The target is a protein-tyrosine-phosphatase from a Planctomycetota bacterium.

Target sequence: MSGRKRIVFICSGNICRSPMAEAMLSASIEKQGLDLEASSAGTLGIEDHAADPDAIKAVGEEGIDLRNHRSRGVSRDILEDAFAVIVMAPVHEEDLGTRYPDTRDSIVRLWEYCPAGREAGEIEDPLGRGSDEFRRIRDVIRDALDHWLPNIGSS

Starting minibinder sequence: SEEEKYKKLVEKGKEFLEVIKKLKENSKEKAKELKEELKKIVEEDEDFSKYFKVDFYVLDPENFPKKWKQHIKELEREKKYFLKELEEELEELQ

Every statement about binding rests on a predicted score for the interface, and the structures too are computed rather than measured.

## Variant 1: F64T and F82Y

Two binder phenylalanines change together: Phe64, in a loop that rests on target Glu94 and Asp95, and Phe82, in helix 4 against target Ile46 and His49. Predicted affinity falls sharply, and the starting design remains the baseline. The model cannot place this variant reliably, so no new contacts can be read. Either the lost ring at position 64 or the added hydroxyl at 82 could be responsible.

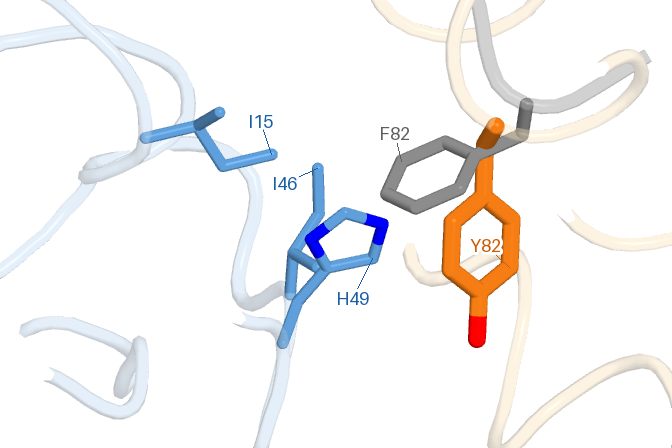
F82Y is shown with the old side chain in gray, the new one in orange, and target Ile15, Ile46 and His49 in blue. Only one of the repeated predictions is pictured each time, with dashes for its possible hydrogen bonds; only those that persist from model to model count as bonds in the text.

## Variant 2: F82W

Binder Phe82 alone changes, putting a larger indole where the phenyl ring meets target Ile46 and His49. By the model, this variant is much less likely to bind than the baseline. No dependable binding mode emerges. The site may lack room for a second ring, and aromatic character alone appears insufficient.

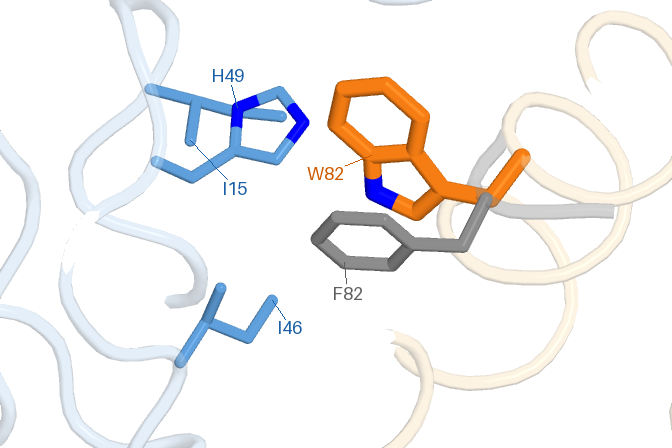
F82W is shown beside target Ile15, Ile46 and His49.

## Variant 3: N63Q and F82L

The binder's loop residue Asn63, which grazes target Thr98, is lengthened, while leucine replaces Phe82 at target Ile46 and His49. The result is far inferior by the score, leaving the baseline unchanged. Its position on the target is again uncertain. N63Q may contribute, but all three replacements of Phe82 accompany large losses, which suggests a preference for the size and shape of a plain phenyl ring.

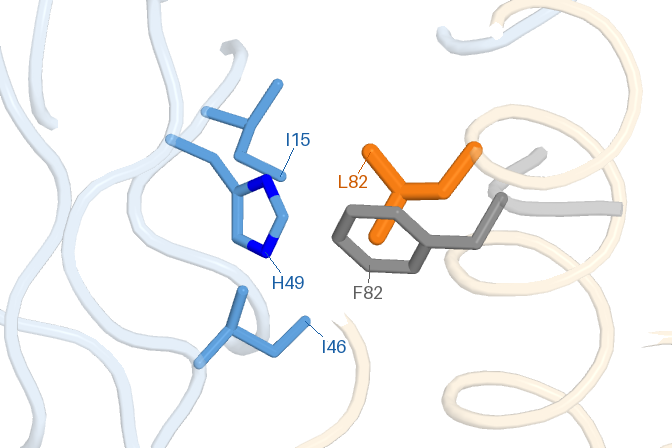
F82L is shown with target Ile15, Ile46 and His49.

## Variant 4: V54I and K67V

Both mutations lie in binder loop positions. Val54 only brushes target Leu44, whereas Lys67 lies against target Pro90, Val91 and Glu94 and makes a backbone hydrogen bond to Glu94. Predicted affinity rises, and both mutations enter the baseline.

Binder Ile54 lightly touches target Leu44, Gly45 and Ile46, and Val67 stays against Val91 and Glu94 without the hydrogen bond. Nearby, binder Phe64 leaves target Glu94 and gains Thr98 and Arg99, while binder His71 loses target Val91 and moves its hydrogen bond from Glu94 to Asp95. A compact hydrophobic residue at 67 may help the loop settle along this target helix, although the effects of the two mutations cannot be separated.

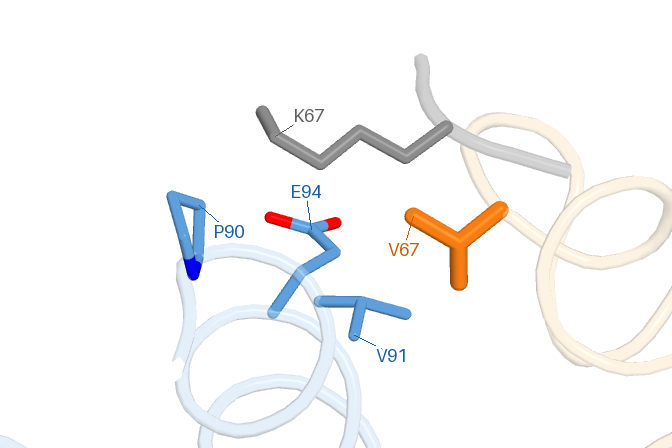
K67V is shown next to target Pro90, Val91 and Glu94.

## Variant 5: K66E and Q70N

This variant reverses the charge of binder Lys66, a loop residue in marginal contact with target Glu94, and shortens Gln70, which meets target Val91 from helix 4. It is inferior to the baseline by the score and is dropped. Binder Asn70 still reaches target Val91, but Val67 no longer does, and Glu66 has no lasting partner. An added carboxylate near the acidic target pair Glu94 and Asp95 is plausibly unfavorable, though the shorter residue at 70 may also matter.

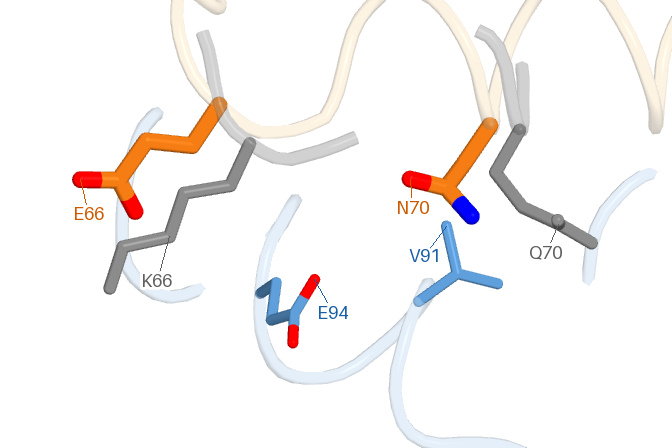
Q70N and K66E are shown with target Val91 and Glu94.

## Variant 6: F64H and E78Q

Binder Phe64, now spanning target Asp95, Thr98 and Arg99, becomes histidine. Glu78 in helix 4, which contacts target Ile46 and Leu127 close to the like-charged Asp125, becomes neutral. Predicted affinity falls, so neither mutation is kept. Binder Gln78 adds a contact with target Ile15, while His64 loses target Arg99. Any relief of repulsion at 78 may be outweighed by the smaller, more polar ring at 64.

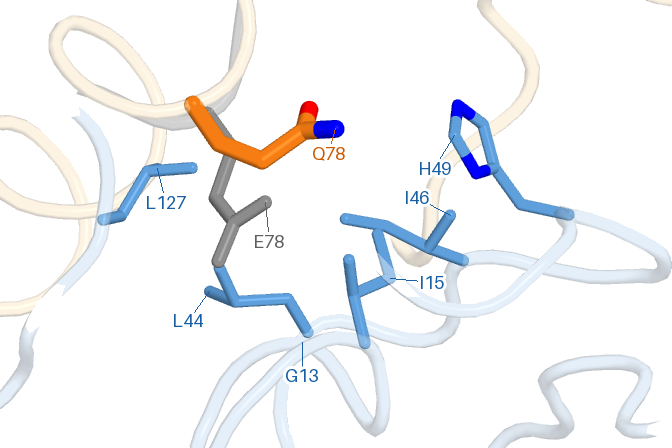
E78Q is shown among target Gly13, Ile15, Leu44, Ile46, His49 and Leu127.

## Variant 7: V67N and Y81R

Asparagine replaces binder Val67 at target Val91 and Glu94. Arginine replaces Tyr81 of helix 4, which hydrogen-bonds to target Asp52 and leans on Leu127. The model rates the variant less likely to bind, and the baseline stands.

New hydrogen bonds join binder Asn67 to target Glu94 and binder Arg81 to target His49. However, the bond to Asp52 disappears, binder Asp55 loses its backbone pairing with target Leu44, and Phe64 comes off target Thr98 and Arg99. The added polar contacts apparently do not make up for those lost.

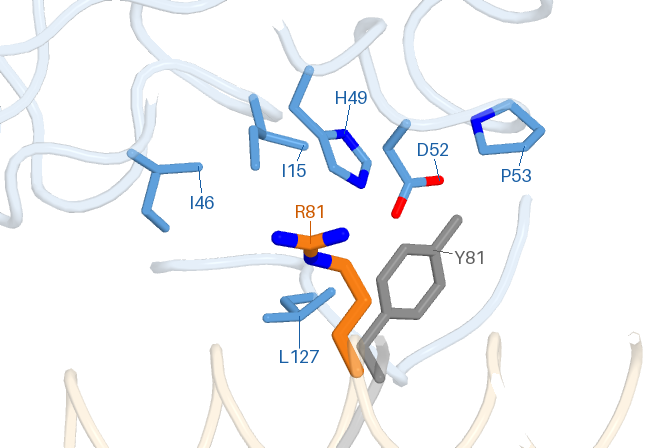
Y81R is shown with target Ile15, Ile46, His49, Asp52, Pro53 and Leu127.

## Variant 8: V10I

Binder Val10, in helix 1, has no consistent contact with the target. With isoleucine in its place, predicted affinity falls, and valine is retained. Ile10 likewise stays off the target, although binder Leu75 gains a contact with target Leu44. The contacts do not explain the loss.

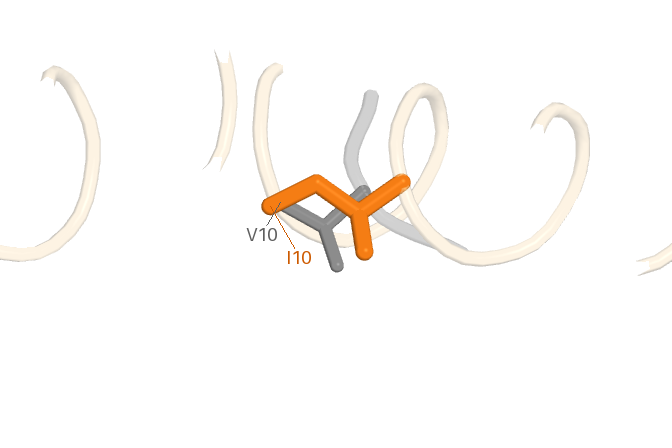
V10I is shown with no target residue near enough to draw.

## Variant 9: G13A and H71Q

One mutation affects binder Gly13, off the interface in helix 1. The other affects His71 in helix 4, which both rests on target Asp95 and hydrogen-bonds to it. By the score, the pair is inferior and is not carried forward. Binder Ala13 makes no stable contact, and Gln71 keeps the hydrogen bond but not the packing. The imidazole ring may supply a fit that an amide cannot, though an effect of G13A is not excluded.

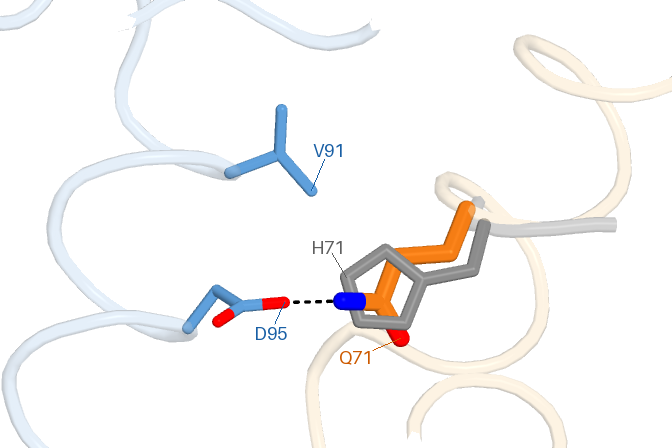
H71Q is shown beside target Val91 and Asp95.

## Variant 10: E74D

Binder Glu74, in helix 4, sits against target Ser12 and hydrogen-bonds to it; the mutation shortens it by one methylene. This variant is more likely to bind, by the model, and becomes the baseline. Asp74 keeps both interactions, and binder Leu75 gains target Leu44. That contact also appears in variants 8 and 9, so it is unlikely to be the whole explanation. The shorter acid may hold the same hydrogen bond with less strain or less loss of flexibility.

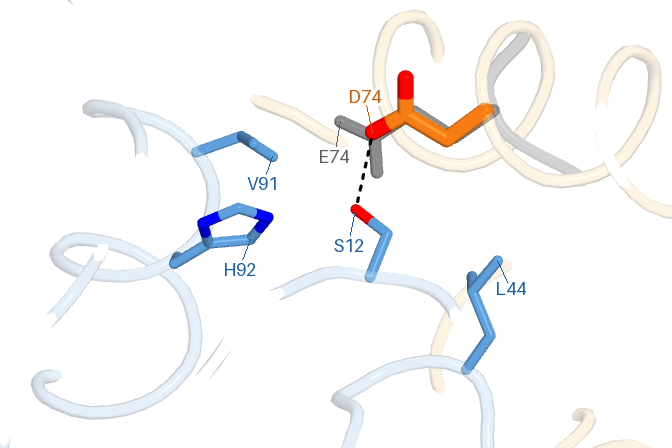
E74D is shown with target Ser12, Leu44, Val91 and His92.

## Variant 11: H71N

Binder His71, still packed against and hydrogen-bonded to target Asp95, is now mutated alone. Predicted affinity falls, and the baseline keeps histidine. Asn71 makes only glancing contact with target Leu44, Val91 and Asp95, and the hydrogen bond is gone. Asparagine is probably too short, and like glutamine it lacks a ring to lay against Asp95.

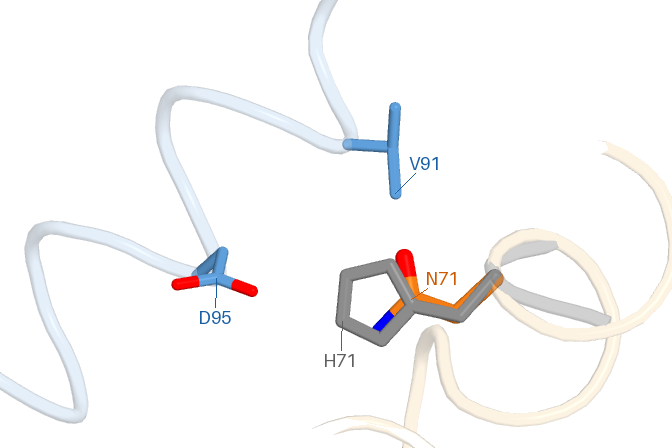
H71N is shown next to target Val91 and Asp95.

## Variant 12: D55L and Q70I

Two polar binder residues become hydrophobic. Loop residue Asp55 forms a salt bridge with target Arg99 and a backbone-to-backbone hydrogen bond with Leu44, and Gln70 contacts target Val91. The variant is far inferior by the score and is discarded. The model finds no trustworthy arrangement for the complex. Leucine cannot form the salt bridge, which is a likely cause, but a beta-branched residue at 70 could also disturb helix 4.

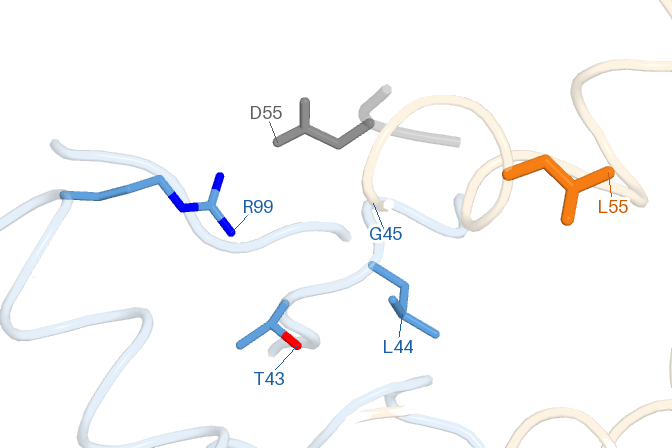
D55L is shown with the variant overlaid on the baseline pose, near target Thr43, Leu44, Gly45 and Arg99.

## Variant 13: E78F and Y81F

Phenylalanine replaces both binder Glu78, which touches target Ile46 and Leu127 near Asp125, and Tyr81, which now lies against target Asp52 and Leu127. Predicted affinity is essentially unchanged, and the baseline is kept.

Binder Phe78 extends its reach to target Gly13, Ile15 and Leu44 and removes the like-charge pairing. Meanwhile, Phe81 retains only target Leu127, and binder Asp55 loses its backbone bond to Leu44. These gains and losses may roughly cancel.

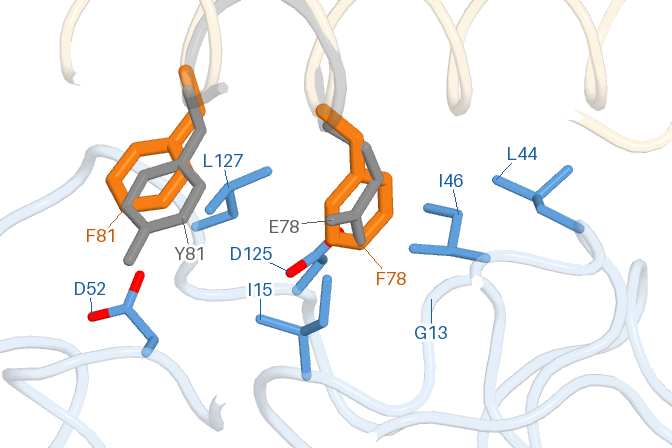
E78F and Y81F are shown among target Gly13, Ile15, Leu44, Ile46, Asp52, Asp125 and Leu127.

## Variant 14: H71N and E78F

This combination alters binder His71, the partner of target Asp95, together with Glu78 at target Ile46 and Leu127. The model finds it less likely to bind than the baseline, and it is set aside. Binder Phe78 makes the same broad contacts as in variant 13, while Asn71 gives up target Asp95 for Leu44. Since H71N is unfavorable alone, the extra hydrophobic contact at 78 seems unable to compensate for it.

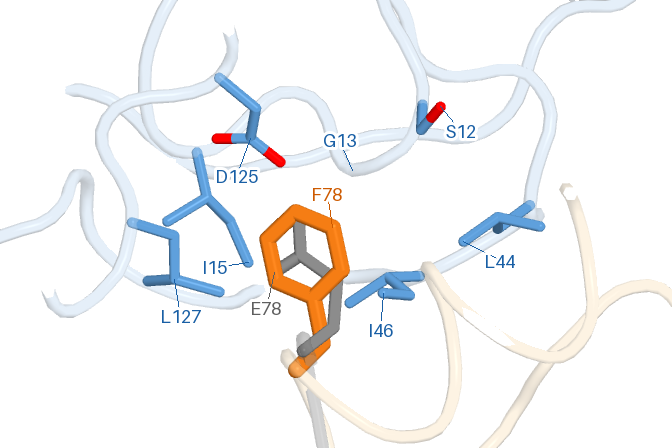
E78F is shown with target Ser12, Gly13, Ile15, Leu44, Ile46, Asp125 and Leu127.

## Variant 15: Y57W

Tryptophan replaces binder Tyr57, a loop residue lying against target Arg99. By the score, the variant is about level with the baseline, which keeps tyrosine. Trp57 contacts the same arginine and nothing more, suggesting that either ring offers enough surface.

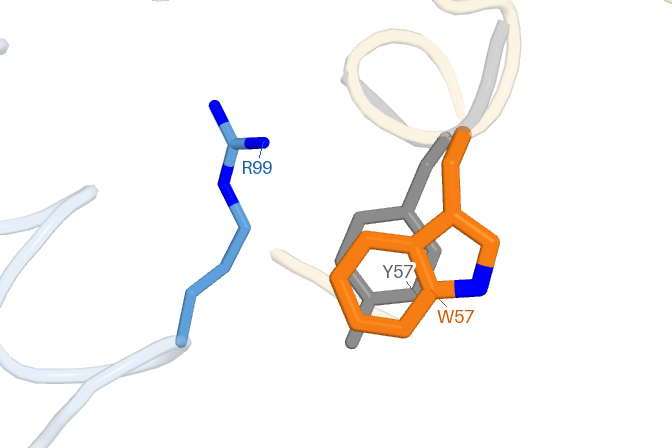
Y57W is shown beside target Arg99.

## The final design

The best design overall is variant 10, which carries V54I, K67V and E74D and is far superior to the starting design by the score. Its interface is predicted with confidence.

Final sequence: SEEEKYKKLVEKGKEFLEVIKKLKENSKEKAKELKEELKKIVEEDEDFSKYFKIDFYVLDPENFPKVWKQHIKDLEREKKYFLKELEEELEELQ

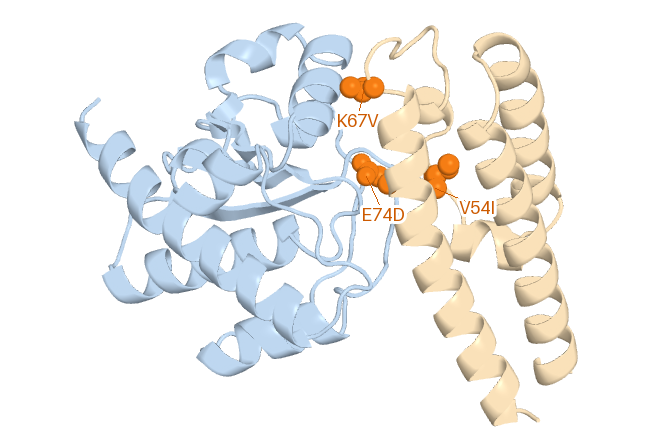
The whole final complex is shown with the target in pale blue, the binder in pale orange, and side chains that differ from the start as orange spheres.

## What the predictions favor

The modelled interface rests on the binder's helix 4 and the loop before it. In the loop, the predictions favor Asp55, paired with target Arg99 and the Leu44 backbone, tyrosine or tryptophan at 57 against the same arginine, and Phe64 across target Asp95, Thr98 and Arg99. The binder's Ile54 and Val67 are favored as a pair, with the valine against target Val91 and Glu94.

In helix 4, they favor histidine at 71 for target Asp95, the short acid Asp74 for target Ser12, and phenylalanine at 82 beside target His49. Binder Gln70, Leu75 and Tyr81 pack against target Val91, Leu44 and Leu127, respectively, and binder Arg77 forms a salt bridge with target Asp125, although positions 75 and 77 are untested. Position 78 accepts phenylalanine alongside Y81F, with no net predicted gain.

The predictions disfavor resizing the binder's Phe82, placing an amide at 71, and even the small V10I change away from the interface. On the weaker evidence of paired mutations, they also disfavor removing the acid at 55, adding one at 66, putting polar residues at 64 or asparagine at 67, and placing arginine at 81. Additional contacts do not by themselves raise predicted affinity, particularly when existing ones are lost in exchange.